Minibinder substitutions against a putative pterin-4-alpha-carbinolamine dehydratase from Photobacterium

Target sequence: MTSLDKLKCEACHSGSPKLSDDVLAEYMEALPEWQVINPNGVNRITRTFKFSNYKQAWEFSNKVSQLAEEEFHHPTLVLEWGKVTVTWWTHDIKGIHLNDVICAKNTEKLFLS

Starting binder, 63 residues: QNHHGYYISVPPKPSEVEQLSPDTFRYRYAAIARDDQGNRLPIYLITIRDKDGRILDIDTERQ

The two are predicted to dock like this:
Amino acid sequence: MTSLDKLKCEACHSGSPKLSDDVLAEYMEALPEWQVINPNGVNRITRTFKFSNYKQAWEFSNKVSQLAEEEFHHPTLVLEWGKVTVTWWTHDIKGIHLNDVICAKNTEKLFLS
Amino acid sequence: QNHHGYYISVPPKPSEVEQLSPDTFRYRYAAIARDDQGNRLPIYLITIRDKDGRILDIDTERQ
Repeated sequence: MTSLDKLKCEACHSGSPKLSDDVLAEYMEALPEWQVINPNGVNRITRTFKFSNYKQAWEFSNKVSQLAEEEFHHPTLVLEWGKVTVTWWTHDIKGIHLNDVICAKNTEKLFLS
Repeated sequence: QNHHGYYISVPPKPSEVEQLSPDTFRYRYAAIARDDQGNRLPIYLITIRDKDGRILDIDTERQ
């Protein structure tokens, strides 16, 4: 089997595979500041980022929005005075896909930078 | 509507494993990201794992 045939076979599977709870827990070890929540049975990963004022929080929310546009994947954002809550999940699969984990990692890089 | 973004397919086996230290390993997976039109974007999924397999870090690179 060639690598092209392998890739073609993977493309025949449904779109974004939802991570099982066990696999998600494995990846979340790389994201200790994030929390898995399960509103209405749908897993999401979330973190609240704290700031000294509204302007700093607002500037961070803009950076996350720009990341979302670059990745073509968009989180739930809640902007409040001194904090931004960022929640990643994939609506189409009603859960968490690997891309959500990657986006969460990229989100925290924006905070550290 | 914000349904779009990448869809990532990762093979079950890494294409490369590099030992970084006695207890730390970099796994590189030749993965495919796809946009909502099905266009392929070859990427690498990178995980840093300890000797017990716990994922310490995750990243991606363009191929």

The site was largely helical. Target Tyr27, Leu98, Val101 and Ile102 formed a hydrophobic patch flanked by Glu26, Lys105 and Lys109, which faced the binder's later strands. Target Glu71, Phe72, His74, Asp92 and His97 lay near the binder's N-terminal segment. All structures and effects on binding described here were computed, not measured. Each trial was built on, and compared with, the best design up to that point, called the baseline.

Trial 1. Leu45Gln sharply lowered predicted affinity. Binder Leu45, on the fourth strand, had rested against target Leu98, and the variant could not be placed reliably. A polar amide probably suited this hydrophobic patch poorly.

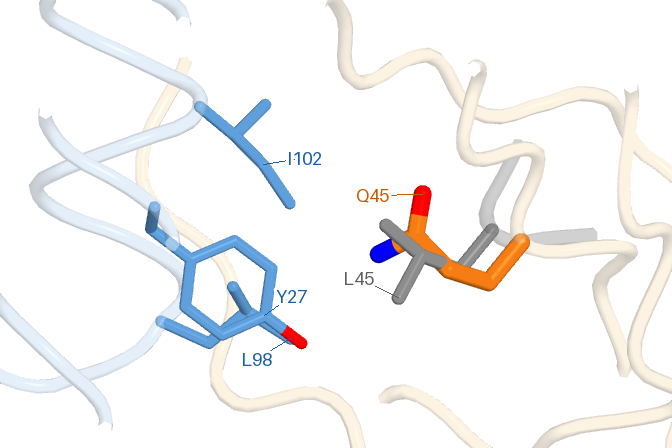
Leu45Gln overlaid on the earlier pose near target Tyr27, Leu98 and Ile102, with the old side chain gray, the new one orange and target residues blue. In every panel, a dashed line is a polar contact in that particular model; the discussion ignores those that don't recur across predictions.

Trial 2. With Ile58His, the binder likely ranked below the baseline. From the fifth strand, binder Ile58 had lain against target Tyr27, Val101 and Lys105. No dependable pose emerged with histidine, whose flat, polar ring may have fitted badly in an aliphatic side chain's place.

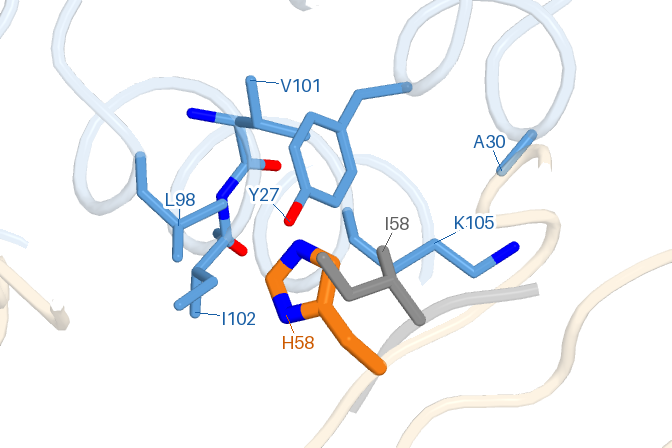
Ile58His overlaid on the earlier pose near target Tyr27, Val101 and Lys105.

Trial 3. His4Trp was a large loss for predicted binding, and left the pose uncertain. Binder His4, in the N-terminal loop, had only grazed target Phe72. So faint a contact did not explain the loss, though the indole may have been too bulky.

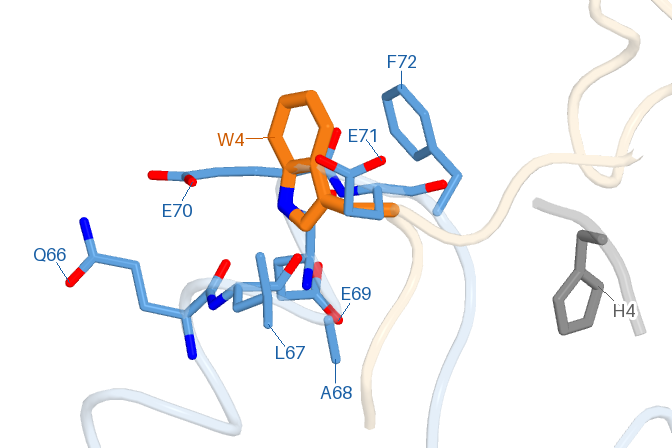
His4Trp overlaid on the earlier pose near target Glu70, Glu71 and Phe72.

Trial 4. Thr60Val greatly weakened modelled binding. Binder Thr60, on the fifth strand, had leaned on target Ile102, and no convincing complex formed with valine. The two side chains are similar in shape, so the hydroxyl may have mattered, although it had shown no hydrogen bond to the target.

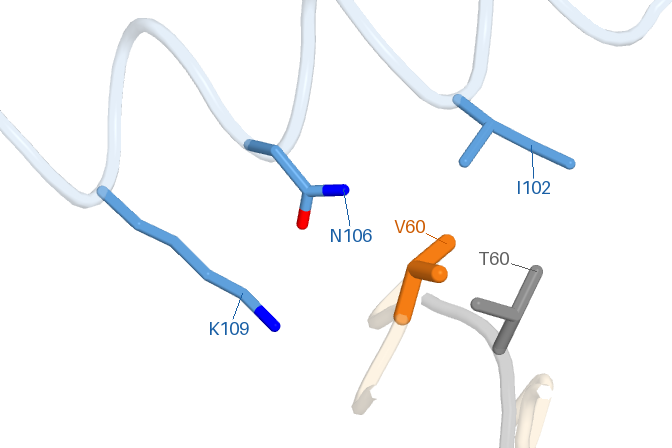
Thr60Val with target Ile102, Asn106 and Lys109.

Trial 5. Introducing Tyr6Glu lowered predicted binding. In the N-terminal loop, binder Tyr6 had brushed target Glu71, Phe72, His97 and Asn99. The variant had no trustworthy pose, possibly because its new carboxylate was repelled by target Glu70 and Glu71.

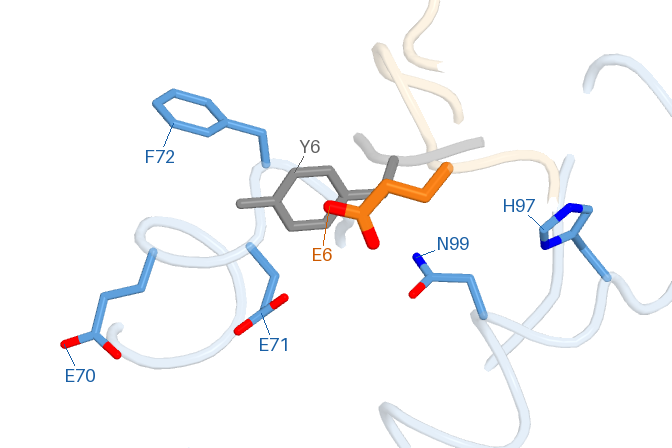
Tyr6Glu with target Glu70, Glu71, Phe72, His97 and Asn99.

Trial 6. Val10Thr/Thr60Val cut predicted affinity steeply and gave no reliable pose. Binder Val10, in a loop, had made marginal contact with target Leu98, while Thr60 had met target Ile102. Thr60Val had fared badly alone, so the pair said little about position 10.

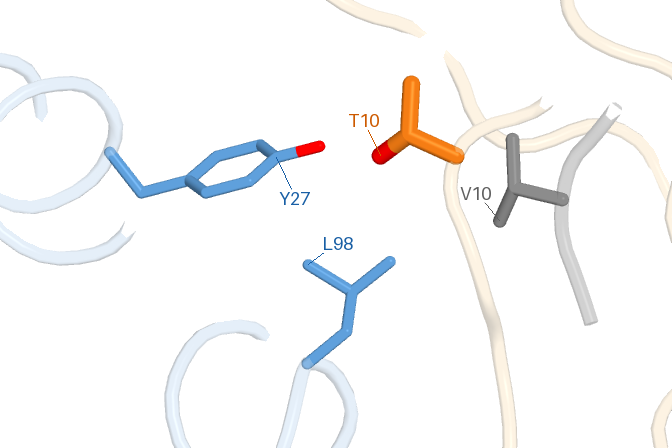
Val10Thr overlaid on the earlier pose near target Tyr27 and Leu98.

Trial 7. With Tyr7Phe, the design fell below the baseline in predicted binding. Binder Tyr7, on the first strand, had lightly touched target Asp92 and His97. Without the hydroxyl the placement became uncertain, suggesting that these polar neighbors preferred a polar tip.

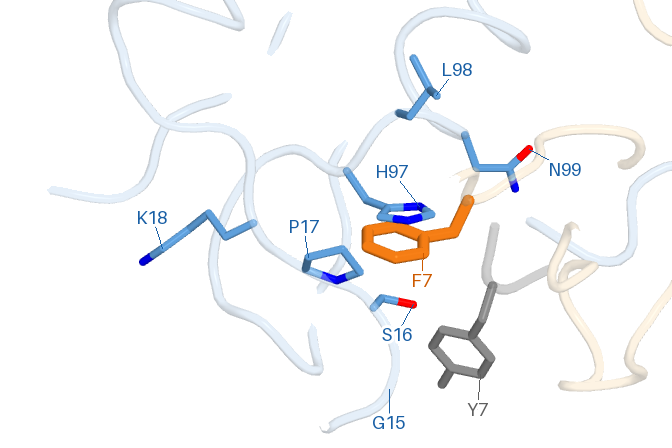
Tyr7Phe overlaid on the earlier pose near target Pro17, His97 and Asn99.

Trial 8. Tyr6Arg was a gain for predicted binding. In place of tyrosine's glancing contacts, binder Arg6 formed a salt bridge with target Glu71. Together with the glutamate result, this pointed to a preference for positive charge here. The variant became the baseline.

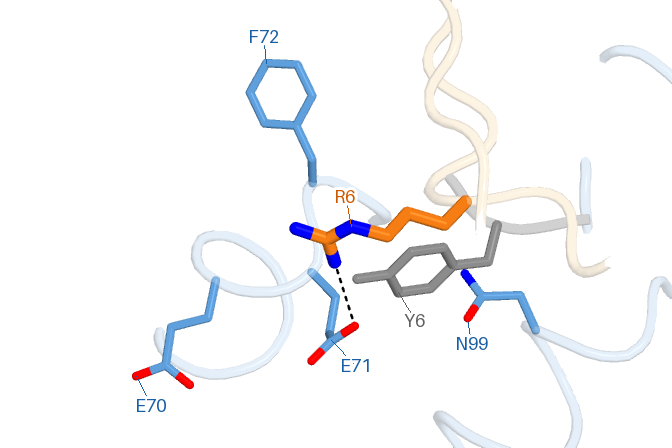
Tyr6Arg with target Glu70, Glu71, Phe72 and Asn99.

Trial 9. Asp57Arg/Asp59Ala weakened computed binding severely, leaving no credible pose. The binder's two fifth-strand aspartates had formed salt bridges with target Lys105 and Lys109, respectively. The substitutions removed both acids and put a positive charge beside the lysines, a plausible cause, though their shares could not be separated.

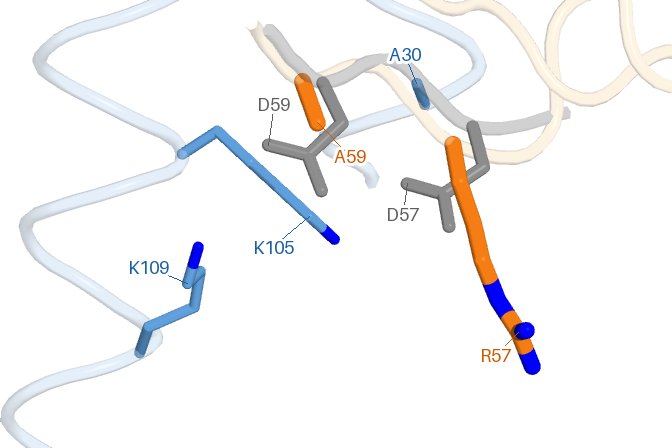
Asp57Arg/Asp59Ala with target Ala30, Lys105 and Lys109.

Trial 10. Introducing His3Gly/Arg49Lys reduced predicted binding. In this baseline, binder His3 had rested on target Phe72, whereas glycine only skimmed target His91. Neither arginine nor lysine at binder position 49, on the fourth strand, held a steady contact. The pose shifted and binder Arg6 settled against target Glu71. Losing the ring contact may have hurt, but neither substitution was tested alone.

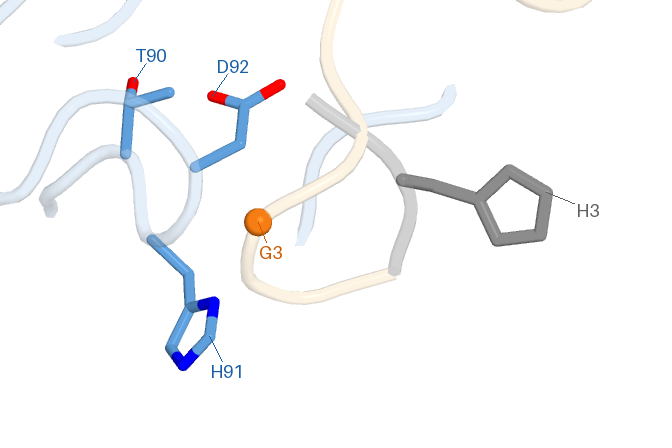
His3Gly, with the old binder overlaid on the new pose, near target Thr90, His91 and Asp92.

Trial 11. His3Pro lowered predicted affinity. Proline left target Phe72 and only grazed target His91 and Asp92. Binder Asn2 moved against Phe72 and binder Tyr7 hydrogen-bonded to Asp92, but the backbone hydrogen bond between binder Gly5 and Phe72 disappeared. The rigid proline may have rearranged the loop at that bond's expense.

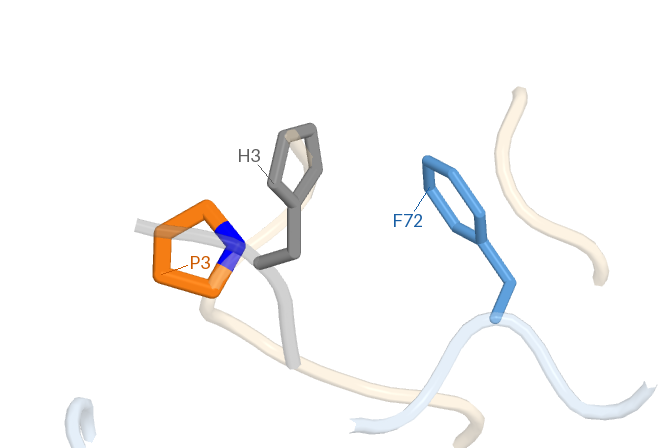
His3Pro with target Phe72.

Trial 12. With Asp57Glu, the binder likely ranked beneath the baseline. The longer acid kept the salt bridge to target Lys105, and binder Asp36 gained contact with target Phe72. The contacts did not explain the decline, but keeping the charge was evidently not enough.

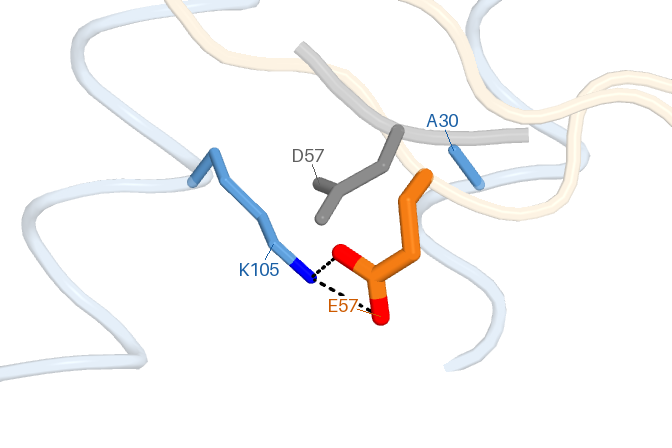
Asp57Glu with target Ala30 and Lys105.

Trial 13. Leu45Met was a loss for modelled binding. Methionine kept the contact with target Leu98 and also reached target Ile102, but binder Ile55 lost its backbone hydrogen bond with target Ala30. As with glutamine, a longer, more flexible side chain seemed to fit less well than leucine.

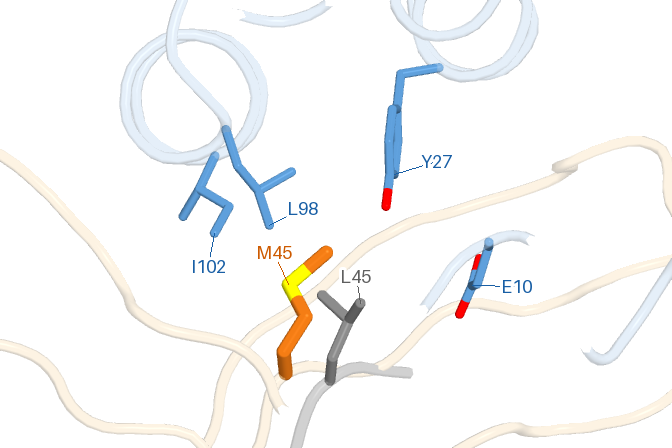
Leu45Met with target Glu10, Tyr27, Leu98 and Ile102.

Trial 14. Tyr7Arg/Ile55Met strengthened predicted binding. Binder Tyr7 had by then lain against target Pro17 and His97; arginine kept the His97 contact and added a salt bridge to target Asp92. In a binder loop, Ile55 had touched target Glu26 and Tyr27 and shared a backbone hydrogen bond with Ala30. Met55 instead lay against target Tyr27 and Ala30, with a backbone hydrogen bond to Glu29. Binder Tyr27 gained contact with target Leu7, and binder Arg49 met target Lys6 and hydrogen-bonded to its backbone, while binder Ile58 lost target Lys105. Either substitution could have helped, and both entered the baseline.

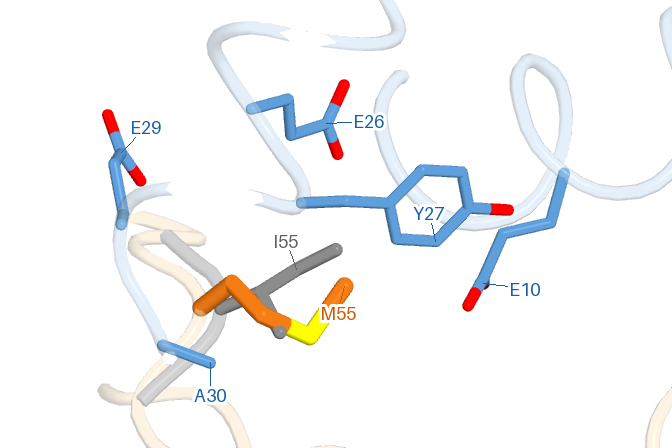
Ile55Met with target Glu26, Tyr27, Glu29 and Ala30.

Trial 15. Introducing Val10Ile/Met55Val lowered predicted binding substantially. Binder Ile10 pressed on target Glu10, Ala11 and Leu98, which valine had only brushed. Binder Val55 touched target Glu26 and Tyr27 but lost methionine's contacts with Ala30 and Glu29, and binder Arg49 let go of target Lys6. Those losses may have outweighed the added packing.

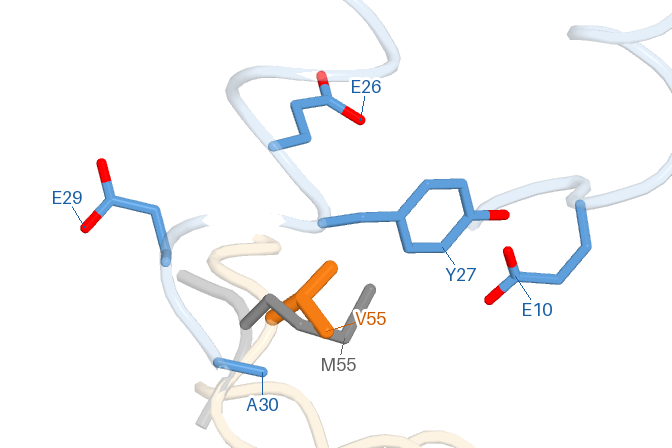
Met55Val with target Glu26, Tyr27, Glu29 and Ala30.

Trial 16. Arg6Phe/Met55Val caused a large drop in predicted affinity. Binder Arg6 had bridged to target Glu71, touched Phe72 and hydrogen-bonded to the backbone of Glu70; phenylalanine made only a backbone hydrogen bond to target Asn99. Binder Val55 had backbone hydrogen bonds to target Glu29 and Ala30, but leaned on Glu26 instead of Tyr27 and Ala30. Binder Ile8 lost target Asn99, and binder Arg49 again lost target Lys6. Either substitution could have been costly.

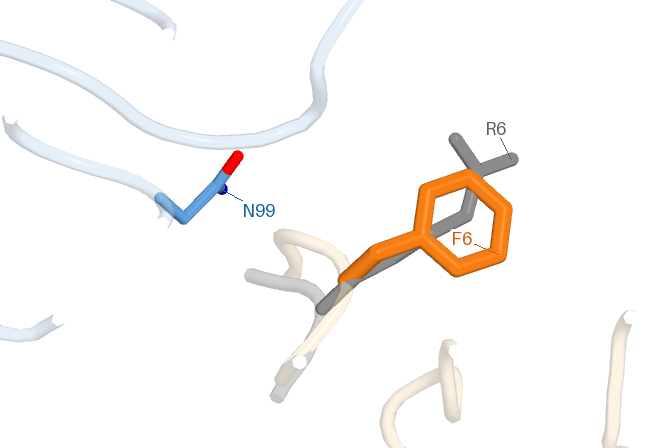
Arg6Phe, with the old binder overlaid on the new pose, near target Asn99.

Trial 17. With Arg54Ala/Met55Ile, the binder was predicted to rank far below the baseline. Binder loop position 54 only grazed target Glu29 with either side chain. Binder Ile55 lay against target Glu26 and Tyr27, with backbone hydrogen bonds to Glu29 and Ala30. Binder Asn2 gained contacts with target His74, but binder Tyr29 lost target Glu10 and binder Arg49 lost target Lys6. That last loss accompanied every beta-branched replacement of Met55, hinting that methionine helped seat this edge, though it was never replaced alone.

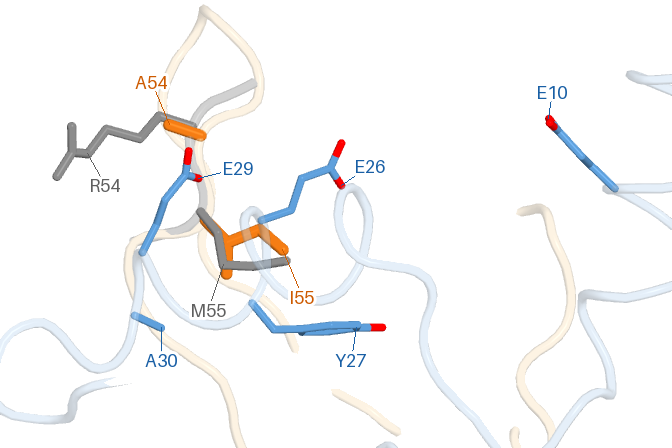
Arg54Ala/Met55Ile with target Glu26, Tyr27, Glu29 and Ala30.

Trial 18. His3Pro/Lys13Glu was a gain for computed binding. In this baseline, binder His3 had only skimmed target His73 and His74, whereas proline nestled against Phe72 and His74. Binder loop position 13 had no stable contact before or after. His3Pro alone had hurt an earlier baseline, so the difference could have come from the intervening substitutions or from the charge reversal at position 13. Both substitutions were carried forward.

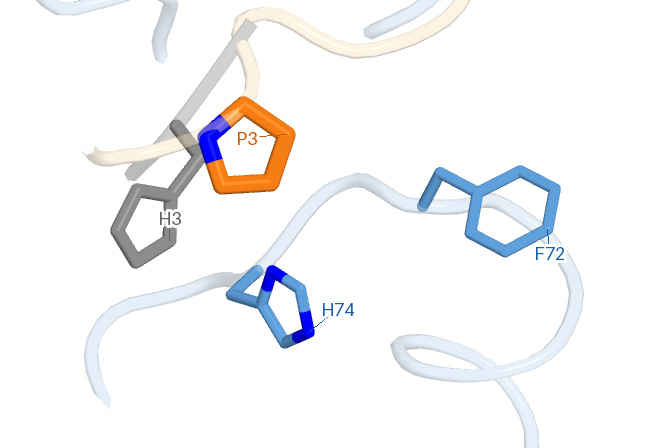
His3Pro with target Phe72 and His74.

Trial 19. Arg7Ser/Tyr29Met markedly weakened predicted binding, and no dependable pose remained. Binder Arg7 had bridged to target Asp92 and rested on Pro17 and His97, while binder Tyr29, on the third strand, had lain against target Glu10. Serine was probably too short to replace arginine's contacts, but the loss of the aromatic ring may also have counted.

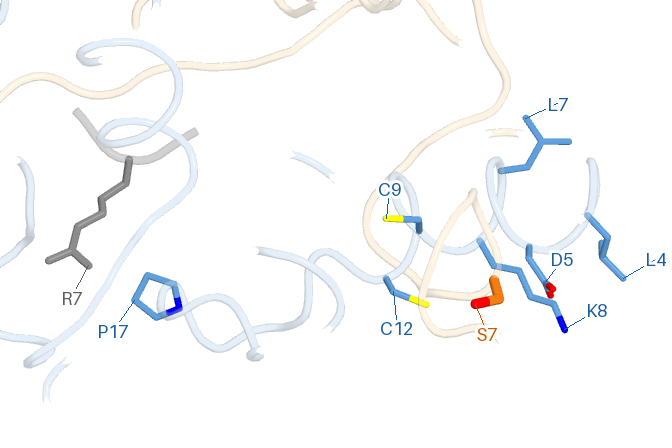
Arg7Ser overlaid on the earlier pose near target Leu7, Cys12 and Pro17.

The best design overall came from trial 18 and carried His3Pro/Tyr6Arg/Tyr7Arg/Lys13Glu/Ile55Met. Its predicted binding was far better than that of the starting binder, and its interface was modelled with confidence.

Final sequence: QNPHGRRISVPPEPSEVEQLSPDTFRYRYAAIARDDQGNRLPIYLITIRDKDGRMLDIDTERQ

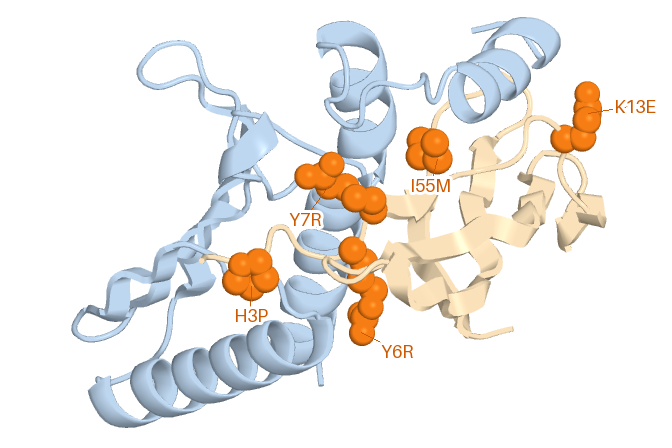
The final complex, with the target pale blue, the binder pale orange and side chains that differ from the start as orange spheres.

The predictions favored a hydrophobic center with matched charges around it. Binder Ile8, Leu45, Ile58 and Thr60 covered the patch formed by target Tyr27, Leu98, Val101 and Ile102, with Met55 at its edge against target Tyr27 and Ala30. Arginines at binder positions 6 and 7 suited target Glu71 and Asp92, and aspartates at 57 and 59 suited target Lys105 and Lys109. In the final model, binder Arg49 also bridged to target Glu10 and Glu26, and binder Gly5 held a backbone hydrogen bond with target Phe72. Proline at binder position 3 was favored only in the later background, alongside Glu13.

The predictions disfavored polar replacements at binder positions 45 and 58, tryptophan at 4, an acid at 6, and removal of the acid pair at 57 and 59. Variants that exchanged Met55 for a beta-branched residue also fared poorly, always alongside a second substitution. Even the conservative Leu45Met, Asp57Glu and Thr60Val lowered predicted binding, so the modelled site appeared to need the right length and polarity as well as the right general class of side chain.